The starting design is a 66-residue minibinder of three helices, lying against a MarR-family transcriptional regulator from Acholeplasmataceae. All structures and binding effects described here are computed predictions, and none has been measured.

Target sequence: MDKKYLENDLHTGQARVLMYLHRNQSEVVYQKDIEAFFQIRGGTVTGMIDTLQNYEYIQRIDSEIDKRKKRIVLTPKGEEVALSAVKTTQDMENNIYELLTGQELLVFQGVVEKMNKFIDEEEAN

Starting binder: SEEGEELMIIIFRVLARAFKPEFGPNSKETKDLKKFKLSIVKYVRKDLGNKAHAAQLQHVVDDEFN

The binder's first helix sets Val14, Leu15, Ala18, Phe19 and Phe23 against a largely hydrophobic surface that includes target Ile96, Tyr97, Leu105 and Phe108. Its second helix rests Phe36 on target Val112, Met115 and Ile119, and its third reaches target Gln39 through His53. Salt bridges join binder Glu6, Arg13, Lys28 and Lys35 to target Arg16, Glu93, Glu113 and Asp120, respectively. Each round alters the best design so far, called the parent, and is judged against it. Residues belong to the binder unless marked as the target's.

Round 1 makes Arg13→Pro + Phe19→Gly, which is predicted to weaken binding greatly. In the parent, Arg13 pairs with target Glu93, and Phe19 covers target Leu105, Phe108 and Gln109. The variant cannot be placed reliably. Both substitutions remove an interface side chain, and both proline and glycine tend to destabilize helices, so either could be responsible.

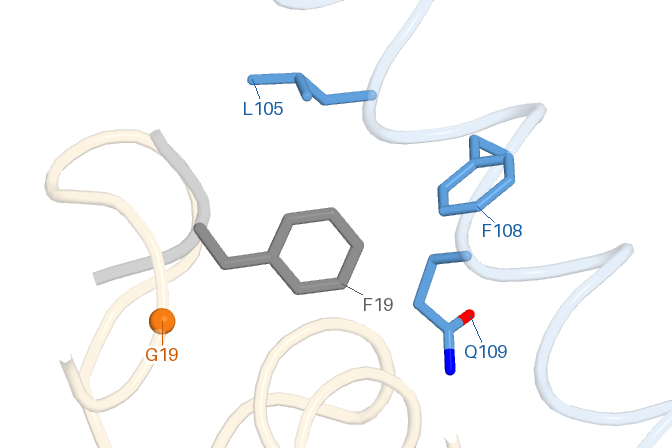
Phe19→Gly overlaid on the parent's pose, with the old side chain in gray, the new residue in orange, and target Leu105, Phe108 and Gln109 in blue. Dashes in these pictures mark polar contacts in a single prediction; the text follows the consensus of the predictions, so the two can differ.

In round 2, Ala18→Leu + Lys28→Ile + Glu29→Asp ranks far lower than the parent. Ala18 normally sits against target Tyr97 and Leu105, and Glu29 against target Gln109. No dependable bound arrangement emerges. Isoleucine cannot keep the salt bridge from Lys28 to target Glu113, and leucine may crowd position 18.

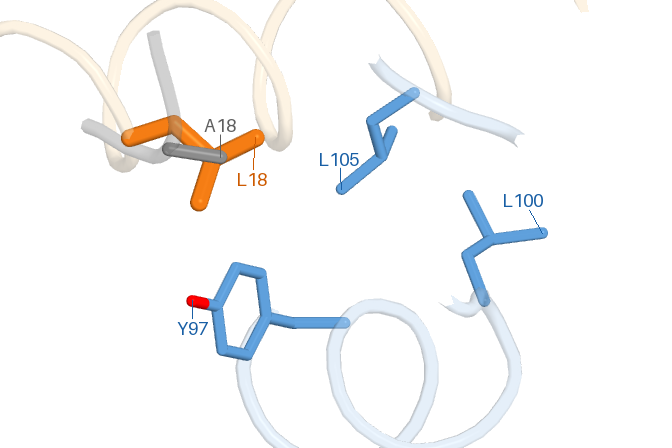
Ala18→Leu beside target Tyr97, Leu100 and Leu105.

Round 3 tries Ile10→Phe + Ala18→Trp + Glu29→Asp, and the variant is predicted to bind much more weakly. Ile10 had touched target Met1, Thr89 and Glu93. Aromatic rings at both 10 and 18 might hold the first helix off the target, but the complex is too uncertain to show this.

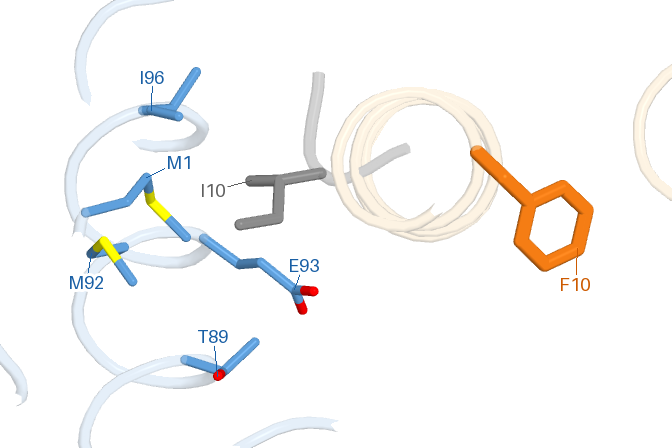
Ile10→Phe overlaid on the parent's pose, near target Met1, Thr89, Met92 and Glu93.

Round 4 makes Glu6→Ala + Glu22→Lys, which is predicted to improve binding. Ala6 still touches target Arg16 but gives up the salt bridge, which Glu5 takes over. Where Glu22 met only target Leu105, Lys22 also reaches target Gly102 and Leu106; its longer hydrocarbon stem may suit this nonpolar patch. Elsewhere, Arg45 gains a hydrogen bond to the backbone of target Phe37, while His53 loses its bond to target Gln39. Neither substitution can be credited alone, and both pass into the new parent.

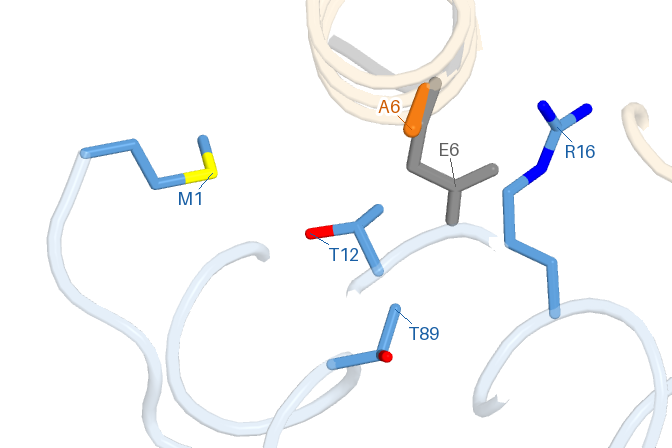
Glu6→Ala with target Met1, Thr12 and Arg16.

Val14→Lys + Glu29→Tyr + Asn50→His, in round 5, is expected to hurt binding badly. Val14 nestles among target Glu93, Ile96 and Tyr97, whereas Asn50 lies in a loop with no lasting contact. The variant has no trustworthy placement. Burying a lysine charge is a plausible cost, though tyrosine beside target Gln109 may also matter.

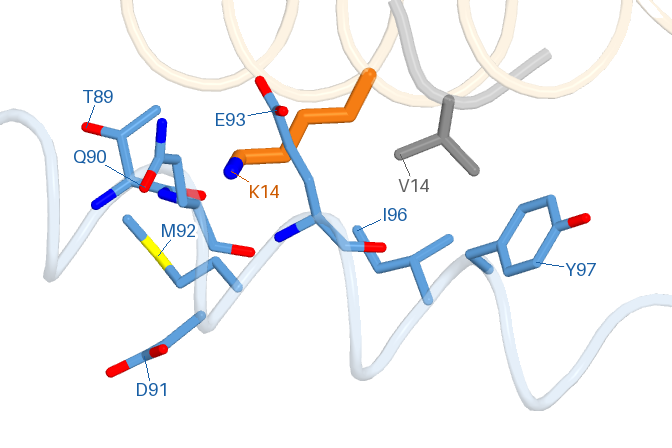
Val14→Lys overlaid on the parent's pose, among target Glu93, Ile96 and Tyr97.

Round 6 brings Glu3→Trp + Val14→Tyr and ranks far lower. Glu3 only grazes target Thr12, so suspicion falls more on position 14, where tyrosine may not fit the space that valine fills against target Ile96 and Tyr97. The modelled complex is too doubtful to check this.

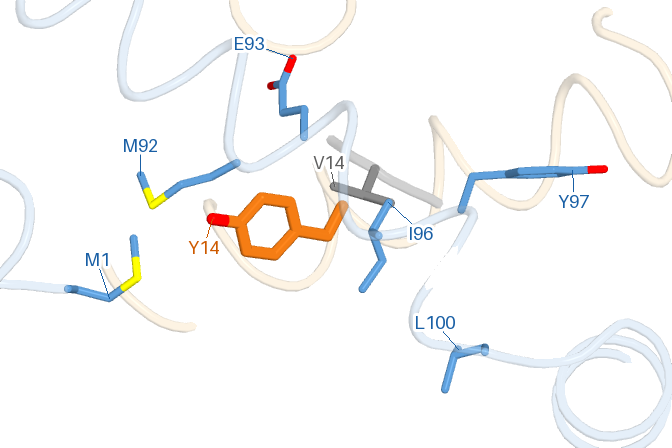
Val14→Tyr near target Met92, Glu93, Ile96 and Tyr97.

In round 7, Glu5→Ile + Ala18→Ile + Leu48→Tyr is predicted to impair binding severely. Ile5 loses the salt bridge to target Arg16, although Glu2 picks it up, and Tyr48 drops the contact that leucine made with target Gln39. Ile18 meets target Tyr97 and Leu105 just as alanine did, so its extra bulk finds no new partner.

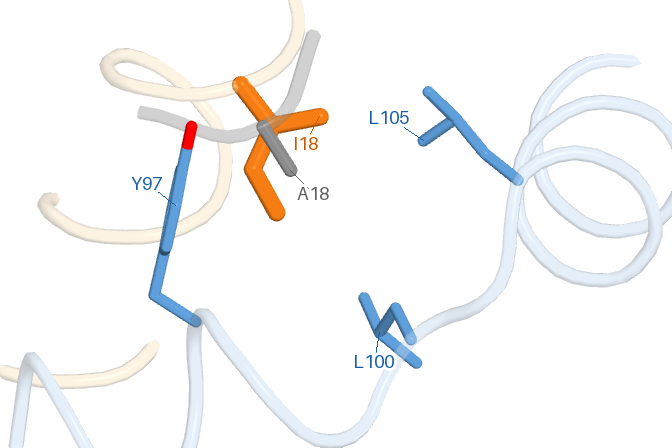
Ala18→Ile against target Tyr97, Leu100 and Leu105.

Round 8 tries Lys37→Phe + Ser39→Asn + Lys51→Pro, and the variant is predicted to bind more tightly. Asn39 keeps serine's contact with target Ile119, position 37 has no steady partner before or after, and Pro51 merely brushes target Gln39. These contacts do not explain the gain. Proline is often comfortable at the start of a helix and may steady the third one. Elsewhere, Ile10, Phe23 and Ala55 gain packing against target Met92, Leu105 and Gln39, respectively, while Glu5 and Ala6 let go of target Arg16. This variant becomes the parent.

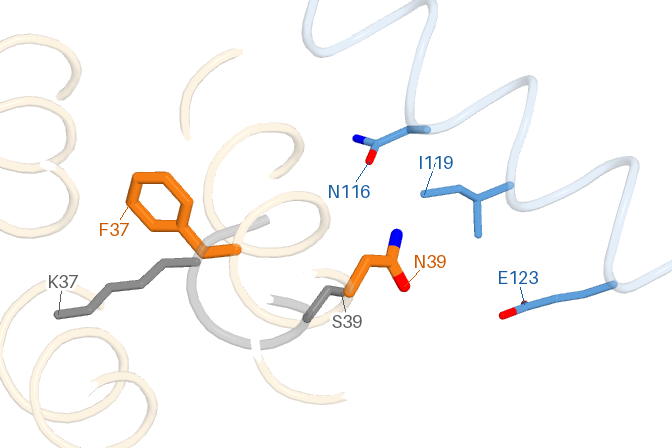
Ser39→Asn and Lys37→Phe, shown with target Asn116, Ile119 and Glu123.

Round 9, Val14→Tyr + Lys22→Ser + Asn39→Met, ranks far below this parent. No reliable complex is obtained. Serine is probably too short to match lysine's reach to target Gly102 and Leu105, and methionine's effect at target Ile119 is unknown. Tyrosine at 14 is shared with round 6, adding to the suspicion that it is too large.

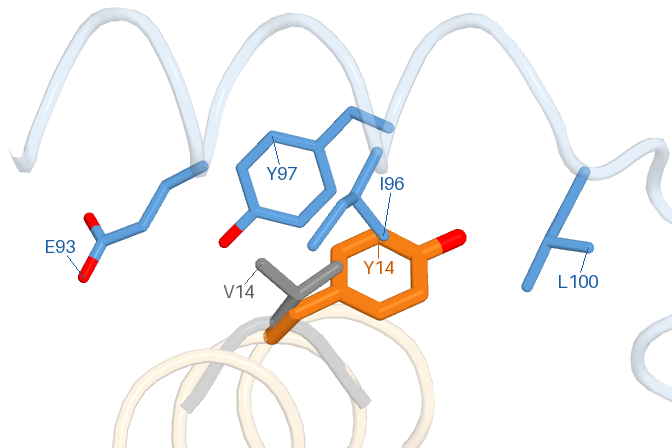
Val14→Tyr with target Glu93, Ile96, Tyr97 and Leu100.

Leu33→Arg + Asn39→Glu + Pro51→Leu, in round 10, is predicted to weaken binding sharply. Leu33 lies at the fringe of target Phe108 and Val112, an unwelcoming place for a charge. Glu39 might be repelled by target Glu123, and any help from proline is gone. With the binder's position unresolved, these remain guesses.

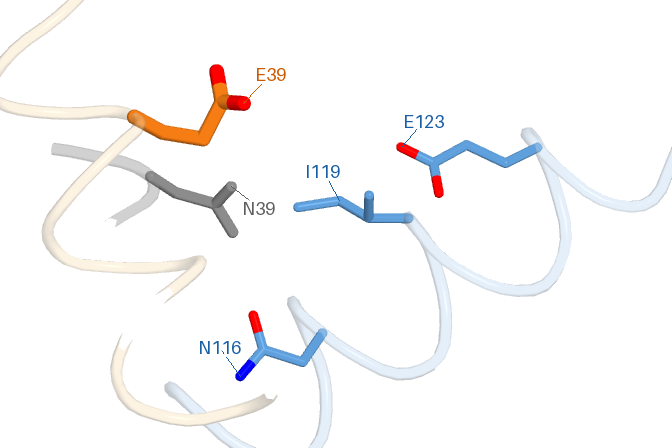
Asn39→Glu near target Asn116, Ile119 and Glu123.

Round 11 makes Leu15→Met + Ala18→Leu, which is expected to hurt binding, though less drastically. Met15 keeps the contact with target Phe108, Leu18 keeps those with target Tyr97 and Leu105, and both now reach target Leu100. More contact need not mean a better fit: the new side chains may be crowded, and flexible methionine costs more to hold still.

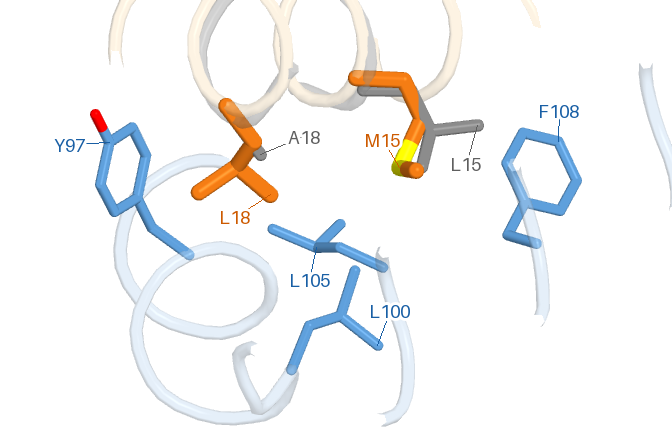
Ala18→Leu and Leu15→Met against target Tyr97, Leu100, Leu105 and Phe108.

In round 12, Asp32→Ala + Phe36→Ile + Ala55→Tyr is predicted to bind far more weakly. Ala32 removes a negative charge near target Glu113 and keeps the backbone hydrogen bond to target Asn116, but the Lys28 salt bridge disappears. Ile36 retains target Met115 while trading target Val112 for the polar Asn116. Tyr55 shifts from target Gln39 to Phe37, and Gln56 and His59 lose contacts with target Phe38 and Phe37. The fit of both the second and third helices seems to suffer.

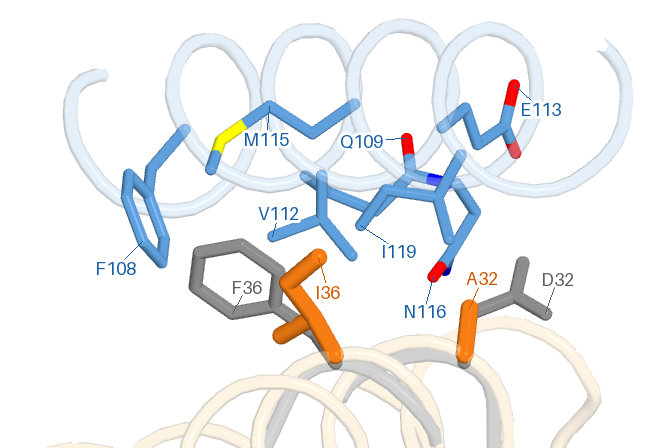
Phe36→Ile and Asp32→Ala with target Val112, Glu113, Met115 and Asn116.

Round 13 brings Arg13→Ala + Leu15→Ala + Gln56→Lys and ranks much lower. The alanines strip away the side chains that engage target Glu93 and Phe108. Gln56 had bonded to the backbone of target Phe37 and leaned on target Phe38. Disturbing these sites together may be why no convincing binding mode remains.

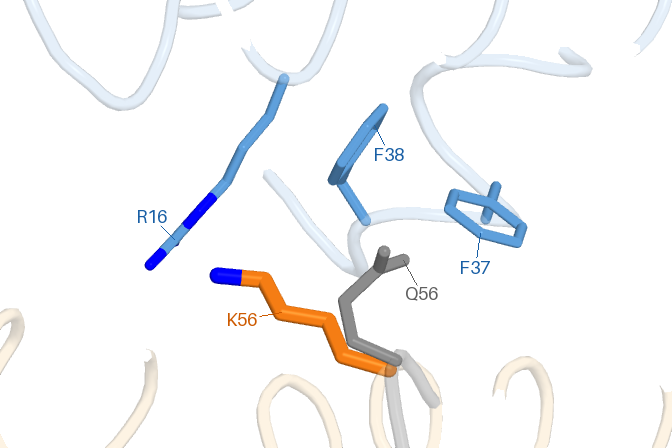
Gln56→Lys near target Arg16, Phe37 and Phe38.

Glu2→Asp + Ala18→Gln, in round 14, is predicted to impair binding greatly. Glu2 had bonded to the backbone of target Thr12; the shorter aspartate instead sits near the like charge of target Asp2. Gln18 keeps alanine's contacts and adds hydrogen bonds to the backbone of target Tyr97 and Leu100. These may not repay the cost of taking a larger, polar group out of water.

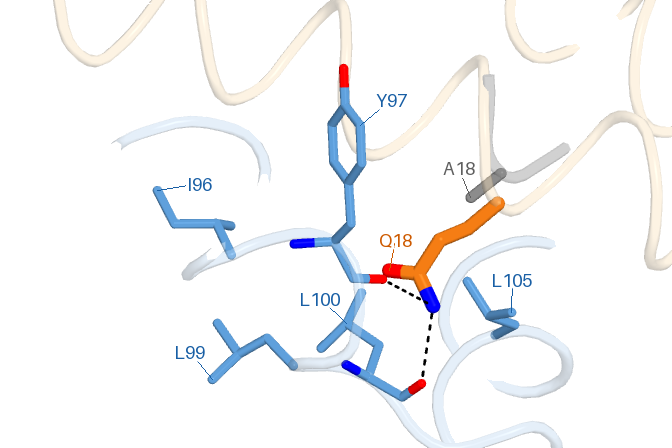
Ala18→Gln among target Tyr97, Leu100 and Leu105.

Round 15 tries Ile10→Arg + Val14→Ile + Lys35→Arg, with a large predicted weakening of binding. Ile10 had rested on target Met92 and Glu93, and Lys35 had paired with target Asp120. The new contacts cannot be assigned with confidence. Arginine at 10 is the most drastic chemical change, so the result says little about isoleucine at 14 alone.

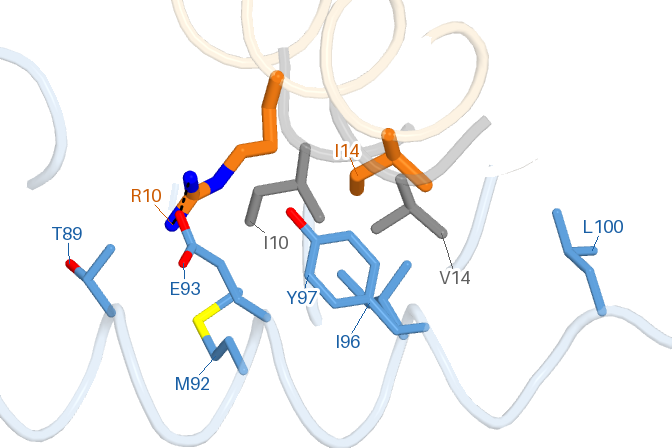
Val14→Ile and Ile10→Arg with target Met92, Glu93, Ile96 and Tyr97.

In round 16, Val14→Ala + Lys22→Ile + Asp32→Ala ranks lower. Ala14 holds on to target Ile96 but no longer reaches target Glu93 or Tyr97, and Ile22 keeps target Leu105 but loses target Gly102. Thinner packing is a likely cost. As in round 12, Ala32 comes with loss of the bridge from Lys28 to target Glu113, suggesting that Asp32 helps position that lysine.

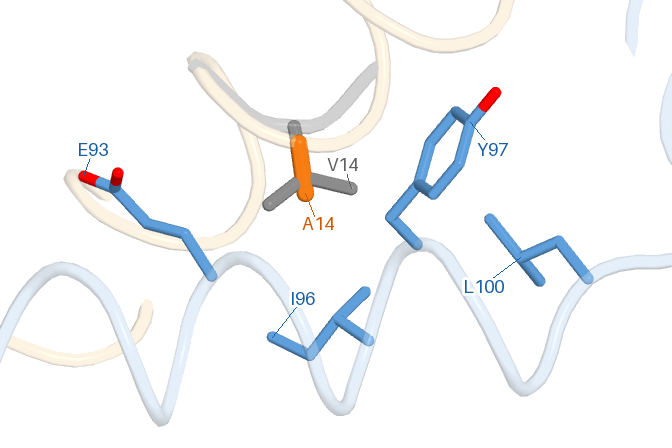
Val14→Ala beside target Glu93, Ile96 and Tyr97.

Round 17 makes Arg13→Lys + Ala55→Glu, which is expected to hurt binding a great deal. Lys13 preserves the salt bridge to target Glu93. Glu55, however, loses alanine's contact with target Gln39, and Gln56 and His59 lose their hydrogen bonds to the backbone of target Phe37. This points toward the third helix, although the substitutions are not tested separately.

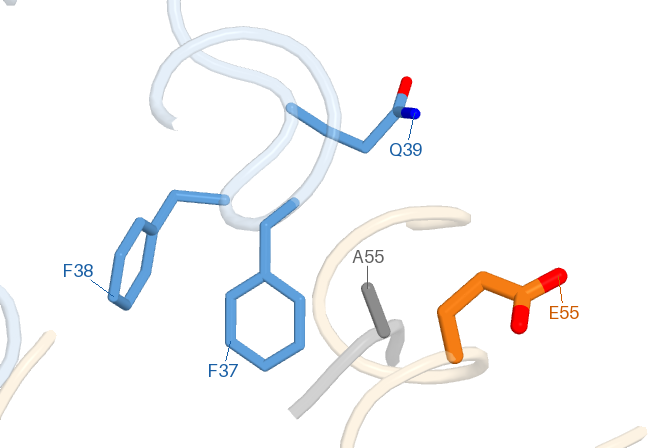
Ala55→Glu with target Phe37, Phe38 and Gln39.

Arg17→Tyr + Phe19→Pro, in round 18, is predicted to bind much more weakly. Arg17 only skims target Glu93 and Tyr97, whereas Phe19 lies on target Leu105, Phe108 and Gln109. Proline removes that ring and probably distorts the helix, which could explain why the variant finds no clear seat.

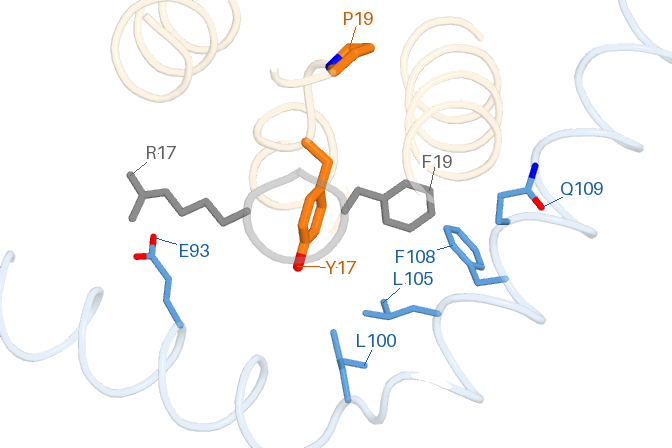
Arg17→Tyr and Phe19→Pro overlaid on the parent's pose, with target Glu93, Leu105, Phe108 and Gln109.

The best design overall is the one from round 8. It carries Glu6→Ala + Glu22→Lys + Lys37→Phe + Ser39→Asn + Lys51→Pro, has a confidently modelled interface, and is predicted to bind far more tightly than the starting design.

Final binder: SEEGEALMIIIFRVLARAFKPKFGPNSKETKDLKKFFLNIVKYVRKDLGNPAHAAQLQHVVDDEFN

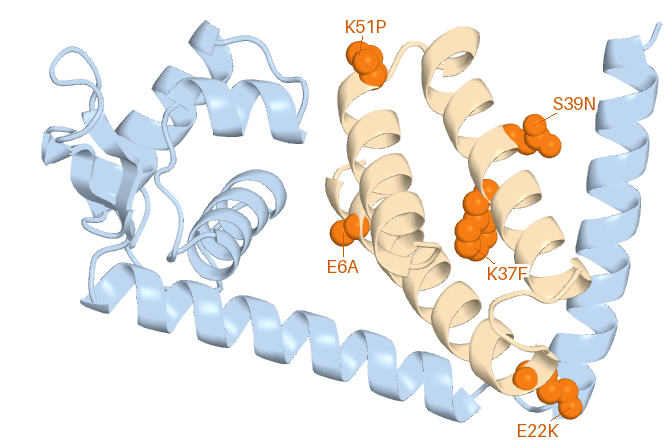
The final complex, with the target in pale blue, the binder in pale orange, and side chains that differ from the start as orange spheres.

The predictions favor a binder whose first helix closely matches the surface of target Ile96, Tyr97, Leu105 and Phe108. That means compact valine at 14 and small alanine at 18, surrounded by hydrophobic Ile10, Leu15, Phe19 and Phe23, with a long lysine at 22. On the second helix, they favor aromatic Phe36 against target Val112 and Met115, with Asp32 retained and neutral Asn39 at target Ile119. Around this core, positive side chains at 13, 28, 35 and 42 meet target Glu93, Glu113, Asp120 and Glu123. On the third helix, the favored arrangement has small Ala55 against target Gln39, polar Gln56 and His59 bonding to the backbone of target Phe37, and Asp63 paired with target Arg23.

The predictions disfavor proline or glycine within the first helix, larger side chains at 18 or 55, departures from valine at 14, and charges in place of hydrophobic interface residues. Because every round combines substitutions, each preference is an inference, best supported at 14 and 18, where several different replacements all appear in lower-ranking designs.